How does an antibody grip a surface crowded with charged side chains? The site on Gsl2998, a cyanobacterial protein, mixes arginines and lysines with acidic residues and a few small nonpolar ones. These groups are comfortable in water, so a binder that covers them must offer something in return.

Target sequence: MATIHFEAEGTTAYVMDGTILRDAMLEKRIDLYKGMAKVLNCGGVGQCGTCIVDILSGIEHCSERTPVEDQKLRKKPATYRLACQTLVNGEVRVRSKP

Starting antibody Fv: VH: QVQLQESGAELVRPGASVKLSCKASGYDITLYSMNWVKQRPGQGLEWIGNILALSGRINYNQKFKDKATLTVDKSSNTAYIQLSSPTSEDSAVYYCTRDAEEGDYWGQGTTLTVSA VL: DIQLTQSPALMSASPGEKVTMTCSASSSVFDVYWYQQKPRSSPKPWIYLTSQLASGVPARFSGSGSGTSYSLTISSMEAEDAATYYCQQDSSDYTTFGGGTKLELK

Predicted starting complex, target first:
Amino acid sequence: MATIHFEAEGTTAYVMDGTILRDAMLEKRIDLYKGMAKVLNCGGVGQCGTCIVDILSGIEHCSERTPVEDQKLRKKPATYRLACQTLVNGEVRVRSKP
Amino acid sequence: QVQLQESGAELVRPGASVKLSCKASGYDITLYSMNWVKQRPGQGLEWIGNILALSGRINYNQKFKDKATLTVDKSSNTAYIQLSSPTSEDSAVYYCTRDAEEGDYWGQGTTLTVSA
Amino acid sequence: DIQLTQSPALMSASPGEKVTMTCSASSSVFDVYWYQQKPRSSPKPWIYLTSQLASGVPARFSGSGSGTSYSLTISSMEAEDAATYYCQQDSSDYTTFGGGTKLELK
């Protein structure tokens, strides 16, 4: 079981290990996208790079960064992830739209 | 504020392995890629490689993969480049640089002189 | 590997002249970065994301381009602009610099 704490929203999701972070956030109705990305995103396939989150704790419970993430987030701290590319396998604390 | 402080100038003989350092302050060195760049006197900039310590990922320019070894020491917040079997072709200024969205941070450069 | 070719390698300009230098990529890139370097100094970020001026860069500088063709323009040359300019592209696993354009005061 994975526990995802949403820092800004003050809520918690309880999901199965291996759950895609974007899916958990959408189920909890967490606002994933800034500005125009709300209408101009890739729908979770990783091509647009707009579903950015910061892993505040528990990064060891996240899947490894994908090549897409490495490229899109190369100028950001290494704790930044694309929610659509991140599998959660334990307790994590996340900040949406960092 | 972010600063990158490189080690002092080095004078070495050919073949004597050398290790140059880049101490970061103002941020955790493991959270961003650290790049190394070579510049020979009167020449352009050559990218040597980068290291992202949090993930353990290291990339080298193919030209330098048998010459340079990149490491990071988390406890001292310091990046290193080790040059094996230096020759006169390795005489250059070596810069460390950290990626940033609105402008990279650059160290002041370390001059390496390899003389017979 | 993406190669960047800067032209010209060397140029001169008198105060007040418009200066344009180019950076050509061997294949399409998303953005180009520019650096200014003066003797005995490290390169300074000058233009990021093709067209955005770094902090402290005079408004007479501009950058433009897309795909494989990029340029840096100085609308009116000043003595302090004499320097070598490098273009750069990067990805998570590889970075390429152009060979540089040395701009001298005529």

The prefixes H: and L: mark the binder's heavy and light chains, and unprefixed residues belong to the target. Numbering runs sequentially along each chain, not by an antibody convention. Every structure and every change in binding here comes from computation, not from measurement.

At the outset, H:Asp99, H:Glu101, H:Asp104 and L:Asp90 form salt bridges with the basic run of Arg74, Lys75 and Lys76, while H:Arg57 pairs with Asp70. The first two heavy-chain loops lie against Pro77 and Ala78. Each design is made from the running best, initially this antibody, and compared with it.

What does L:Ser91→Gly do in CDR-L3?

Prediction: The modelled interface deteriorates. The serine only grazes Gln71 and Arg74, yet with glycine the antibody has no reliable placement. So little contact does not explain the loss, though added loop flexibility may contribute. The start remains the running best.

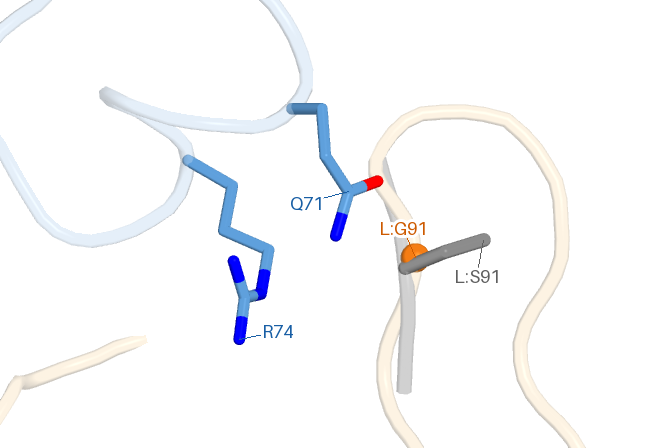
L:Ser91→Gly near Gln71 and Arg74, with the old side chain in gray, the new in orange and target residues in blue. Dashes in these pictures mark polar contacts in a single prediction; the description keeps to bonds found in a majority of the models.

How does the antibody respond to H:Thr30→Ile, H:Tyr32→Gly and H:Leu54→Ile together?

Prediction: The modelled interface deteriorates sharply, leaving the binding arrangement uncertain. H:Thr30 only brushes Ala78, but H:Tyr32 rests on Lys76 and Pro77, and H:Leu54 on Ala78. Deleting the ring and reshaping the leucine could both spoil this packing, and their effects cannot be separated here. The set is dropped.

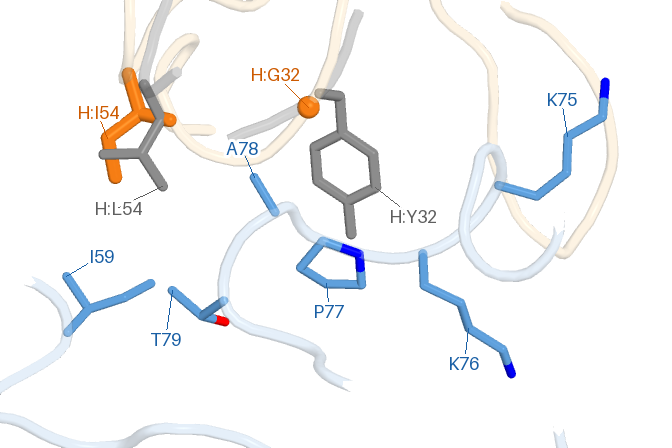
H:Leu54→Ile and H:Tyr32→Gly near Lys76, Pro77 and Ala78, with the variant laid onto the earlier pose.

What follows from combining H:Thr30→Tyr, L:Tyr33→Phe and L:Asp90→Ser?

Prediction: There is a large deterioration in the modelled interface, and no trustworthy complex emerges. The serine cannot make L:Asp90's salt bridges to Arg74 and Lys75. L:Tyr33, just in reach of the same pair, loses its hydroxyl, and H:30 gains bulk beside Ala78. The cause stays unresolved, and none is kept.

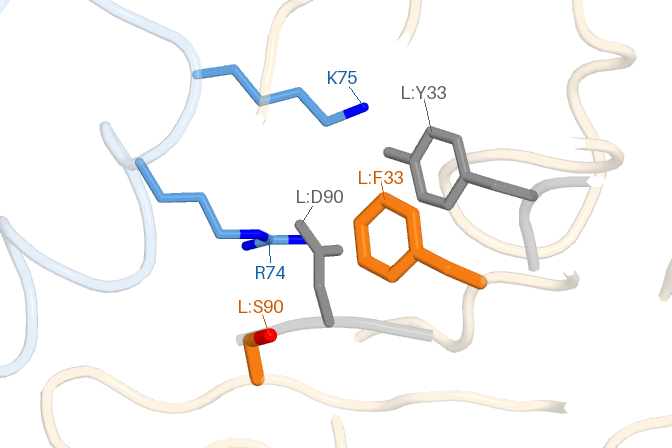
L:Asp90→Ser and L:Tyr33→Phe beside Arg74 and Lys75.

And a larger side chain in CDR-L3, L:Ser91→Phe?

Prediction: The modelled interface deteriorates severely. The serine's faint contact with Gln71 and Arg74 gives way to an unsettled complex, perhaps because the loop has no room for a ring here. Serine stays.

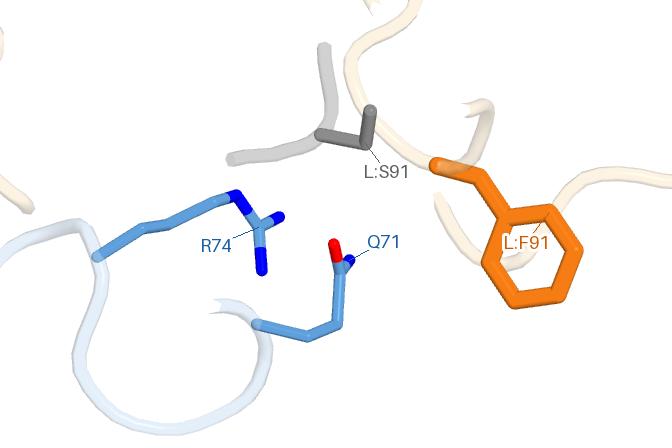
L:Ser91→Phe near Gln71 and Arg74, with the variant laid onto the earlier pose.

What happens with H:Leu31→Phe, H:Tyr32→Gly and H:Leu54→Phe?

Prediction: This design's modelled interface deteriorates greatly, with no dependable fit. H:Leu31 makes a backbone-to-backbone hydrogen bond with Ala78, H:Leu54 leans on the same alanine, and H:Tyr32 covers Lys76 and Pro77. Moving aromatic bulk around this compact patch probably upsets its shape match. All three are discarded.

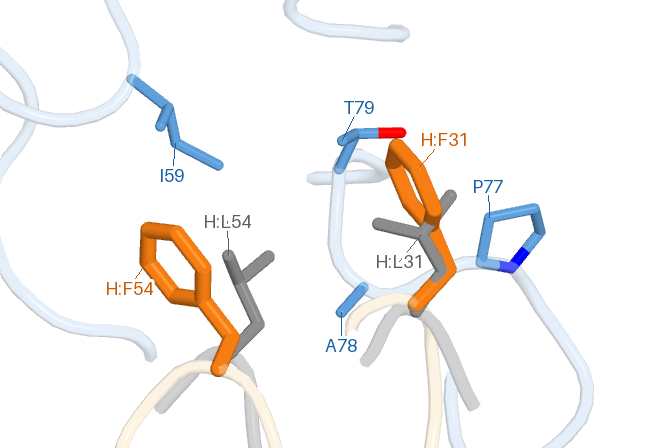
H:Leu31→Phe and H:Leu54→Phe near Pro77, Ala78 and Thr79, with the variant laid onto the earlier pose.

Where do H:Ser33→Tyr, L:Asp90→Gly and L:Ser91→Gly lead?

Prediction: The modelled interface improves. L:90 gives up its salt bridges to Arg74 and Lys75 and instead hydrogen-bonds to Arg74 through its backbone, while H:Asp99 gains packing and a salt bridge with that arginine. H:Tyr33 just reaches Arg65 and Asp70, where serine had no lasting contact. L:Gly91 skims Asp70, Gln71 and Arg74, and L:Phe30 now meets Gln71.

A smaller, more flexible CDR-L3 may let Arg74 settle between the chains. L:Ser91→Gly was unfavorable alone, so context matters, and the credit belongs to the group. This becomes the running best.

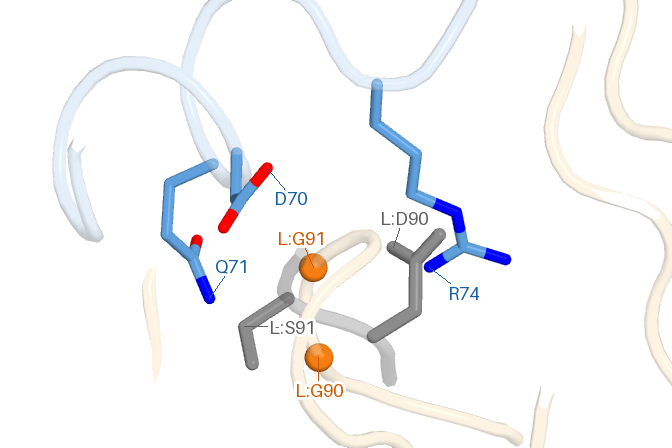
L:Asp90→Gly and L:Ser91→Gly near Asp70, Gln71 and Arg74, with the old binder laid onto the new pose.

What comes of adding H:Ser55→Leu, H:Asp99→Glu and L:Ser92→Ala?

Prediction: The result is an improved modelled interface. Leucine at H:55 lies against Arg65 and Ala78, where serine made no consistent contact. The longer H:Glu99 keeps the salt bridge to Arg74 and the packing on Lys75, but no longer bridges to Lys75 or packs against Arg74. L:Ala92 still rests on Asp70, without the serine's backbone hydrogen bond.

Elsewhere, H:Leu31 gains contact with Pro77, H:Tyr32 with Lys75, and H:Tyr33 hydrogen-bonds to Asp70. H:Asp104 lets go of Lys75, and L:Tyr33 and L:Gln88 of Arg74. Extra nonpolar burial may outweigh these losses, although no substitution is isolated. All three enter the running best.

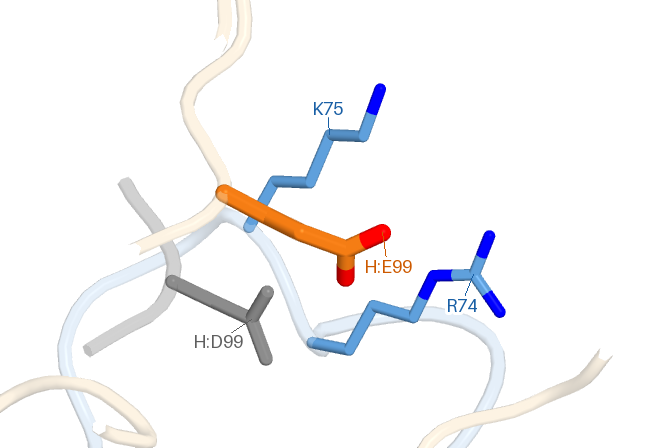
H:Asp99→Glu beside Arg74 and Lys75.

Does a swap between isomers, H:Leu54→Ile, make a difference on its own?

Prediction: The modelled interface deteriorates sharply. Leucine sits against Ala78, whereas the isoleucine design finds no convincing position on the target. Isoleucine branches closer to the backbone, which suggests that this CDR-H2 position depends on shape as well as hydrophobicity. Leucine is retained.

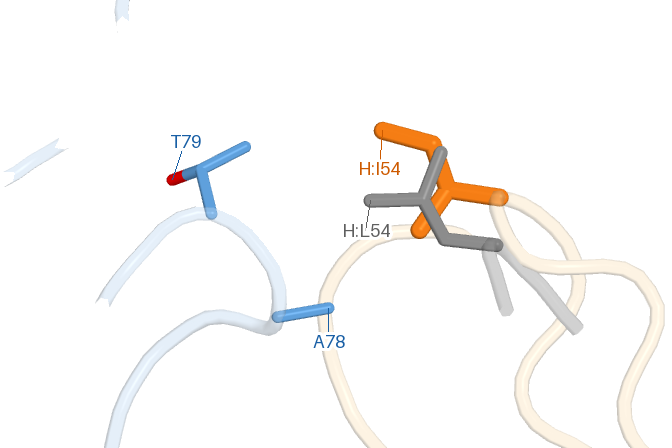
H:Leu54→Ile beside Ala78 and Thr79.

How do H:Leu31→Arg, H:Leu54→Phe and H:Glu101→Gln fare?

Prediction: A steep deterioration of the modelled interface follows, and the docking becomes uncertain. Both leucines, on Pro77 and Ala78, are replaced by larger residues. Arginine also brings positive charge near a basic stretch, while glutamine cannot preserve H:Glu101's salt bridge to Lys76. Any of these might be responsible, and the running best stands.

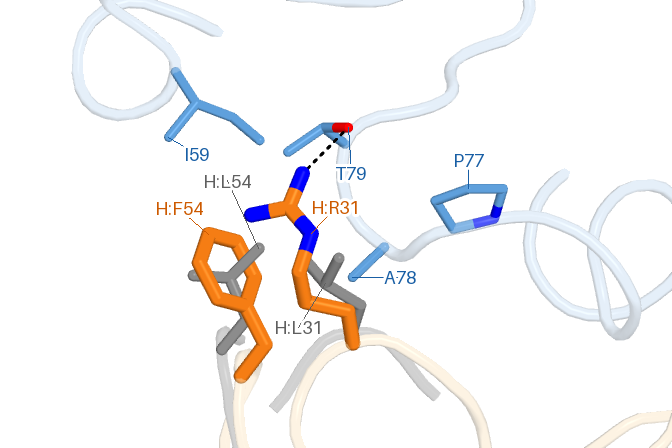
H:Leu31→Arg and H:Leu54→Phe near Pro77, Ala78 and Thr79.

What is the effect of H:Tyr32→Glu, H:Glu101→Gln and L:Ala92→Thr?

Prediction: The modelled interface deteriorates markedly, and its geometry is left in doubt. Glutamate offers the lysines a charge but lacks the flat ring that covers Lys75, Lys76 and Pro77. The Lys76 salt bridge loses its acid, and a branched residue replaces the alanine against Asp70. These possible costs are entangled, and nothing carries forward.

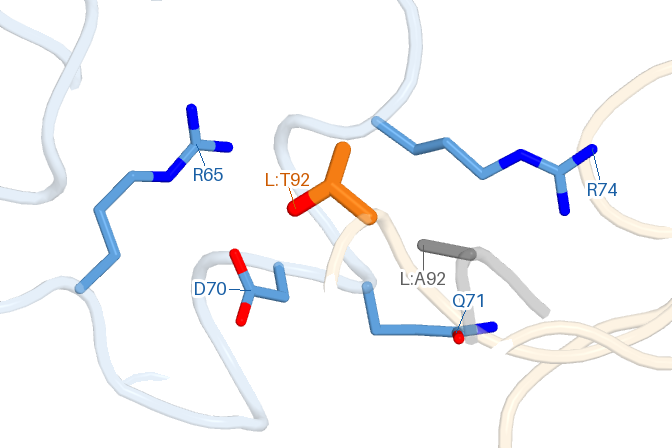
L:Ala92→Thr near Arg65, Asp70, Gln71 and Arg74.

Suppose H:Tyr32→Glu comes instead with H:Glu101→Pro and L:Ala92→Leu?

Prediction: Here too the deterioration of the modelled interface is large, and no credible arrangement is found. Besides the missing tyrosine ring, proline removes the charge facing Lys76 and constrains the CDR-H3 backbone, while leucine may crowd Asp70. The running best is unchanged.

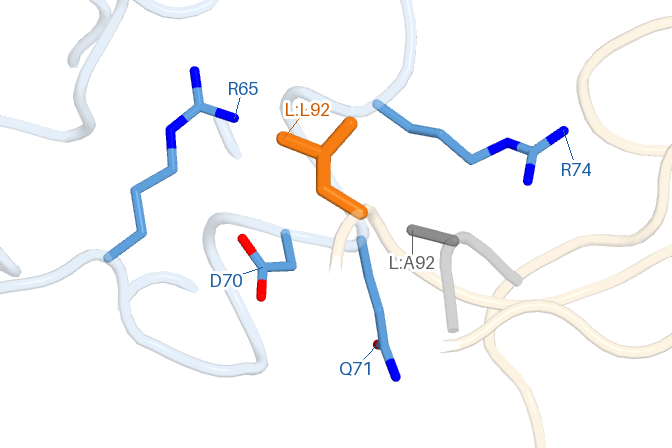
L:Ala92→Leu near Arg65, Asp70, Gln71 and Arg74.

What about a polar side chain facing Asp70, through L:Ala92→Asn?

Prediction: The modelled interface deteriorates. Asparagine forms a hydrogen bond to the backbone of Asp70, in place of alanine's simple packing. That bond may not repay the cost of fitting a larger group and stripping away its water. Alanine stays.

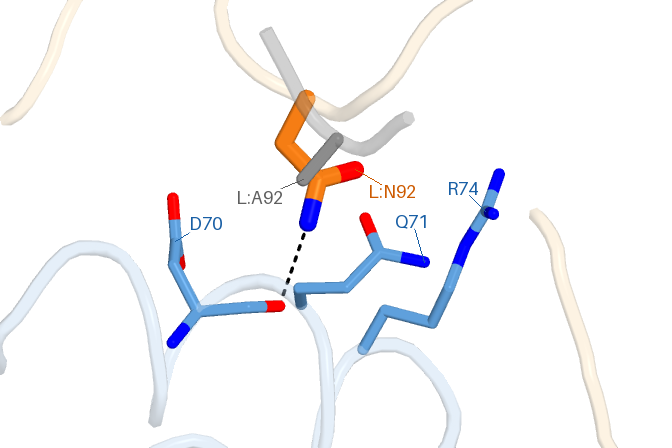
L:Ala92→Asn beside Asp70, Gln71 and Arg74.

What does an acid near the lysines do when H:Tyr32→Asp is the only change?

Prediction: It makes the modelled interface deteriorate drastically. The tyrosine's packing across Lys75, Lys76 and Pro77 is removed, and no well-defined complex remains. Together with the glycine and glutamate designs, this suggests that a broad surface matters more here than an opposite charge. Tyrosine is kept.

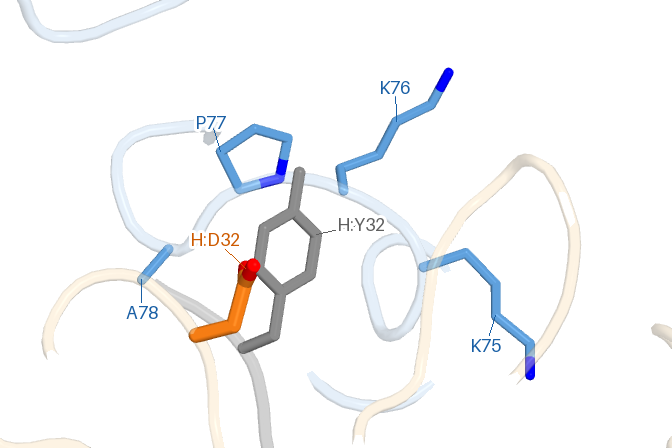
H:Tyr32→Asp near Lys75, Lys76, Pro77 and Ala78.

How is H:Leu31→Ile received in CDR-H1?

Prediction: The modelled interface deteriorates greatly. The backbone hydrogen bond with Ala78 survives, but the packing on Pro77 goes. H:Tyr32 also loses Lys75, H:Tyr33 its bond to Asp70, and H:Leu54 its contact with Ala78. New contacts from H:Leu55 to Ile59, H:Asp104 to Lys75 and L:Gln88 to Arg74 apparently do not compensate. Branching near the backbone may shift the neighboring loops, and leucine remains.

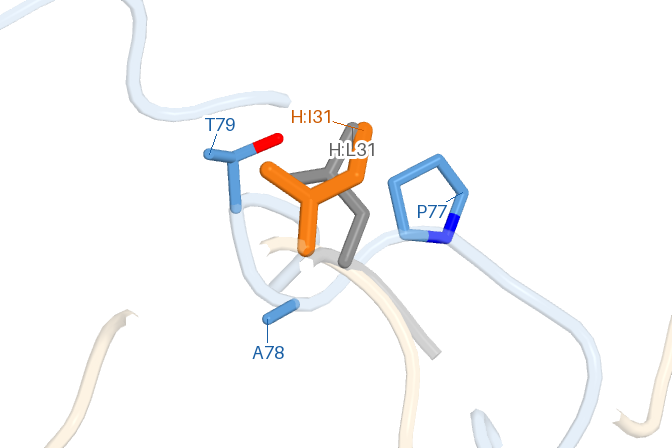
H:Leu31→Ile beside Pro77, Ala78 and Thr79.

What happens when CDR-L3 takes a ring through L:Gly90→Phe?

Prediction: The modelled interface improves. Glycine offered a backbone hydrogen bond to Arg74, whereas phenylalanine makes one to Gln71 and packs against both Arg74 and Lys75. An aromatic face can suit these residues' long carbon stems and positive ends. H:Tyr33 now rests on Arg74, and H:Glu99 and H:Asp104 regain salt bridges to Lys75.

The H:Leu31–Pro77, H:Tyr32–Lys75 and H:Tyr33–Asp70 contacts are lost, as they were with H:Leu31→Ile, so their loss alone cannot explain that earlier result. This design becomes the running best.

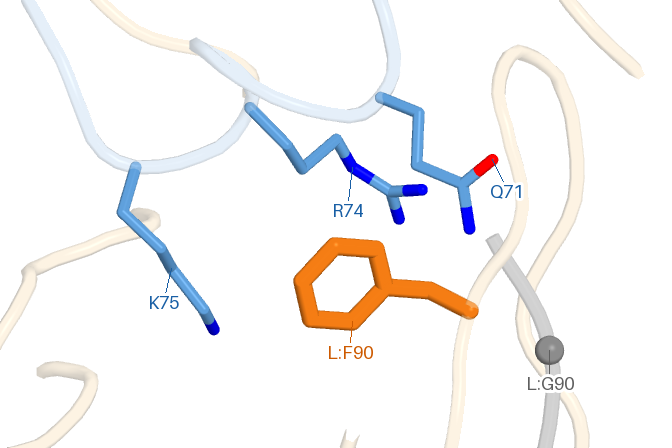
L:Gly90→Phe beside Gln71, Arg74 and Lys75.

The overall best carries H:Ser33→Tyr, H:Ser55→Leu, H:Asp99→Glu, L:Asp90→Phe, L:Ser91→Gly and L:Ser92→Ala. Its modelled interface is confidently predicted and greatly improved over the start.

Final design: VH: QVQLQESGAELVRPGASVKLSCKASGYDITLYYMNWVKQRPGQGLEWIGNILALLGRINYNQKFKDKATLTVDKSSNTAYIQLSSPTSEDSAVYYCTREAEEGDYWGQGTTLTVSA VL: DIQLTQSPALMSASPGEKVTMTCSASSSVFDVYWYQQKPRSSPKPWIYLTSQLASGVPARFSGSGSGTSYSLTISSMEAEDAATYYCQQFGADYTTFGGGTKLELK

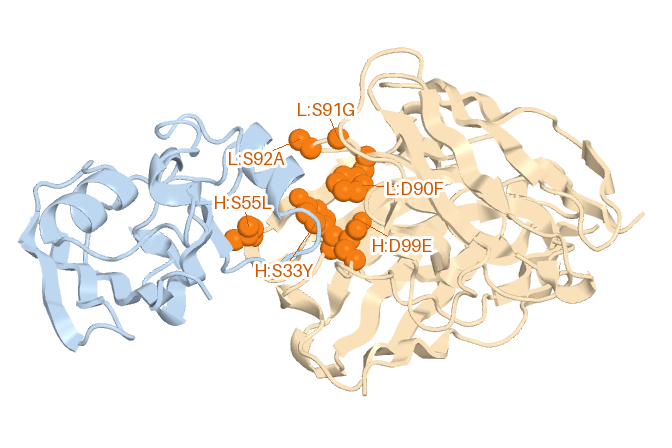
The whole final complex, with the target in pale blue, the binder in pale orange and side chains that differ from the start as orange spheres.

What does this target want from a binder? Around Arg74, Lys75 and Lys76, the predictions favor acids and rings working together. H:Glu99, H:Glu101 and H:Asp104 supply charge, while L:Phe90, H:Tyr32, H:Tyr33 and L:Tyr33 supply packing. Arg74 also hydrogen-bonds with H:Asn35, L:Thr95 and the backbones of L:Gly91 and L:Tyr94. Nearby, H:Arg57 pairs with Asp70 and L:Phe30 rests on Gln71.

Around Ala78, they favor leucines at H:31, H:52, H:54 and H:55, with H:31 providing a backbone hydrogen bond. Small residues suit L:91 and L:92, where the alanine ends up against Pro67, though glycine at L:91 is favored only with its accompanying substitutions.

The predictions argue against isoleucine at H:31 or H:54, an acid in place of H:Tyr32, and bulk at L:91 or L:92. Removing the charge at H:101 also looks risky, but is only tested alongside other substitutions.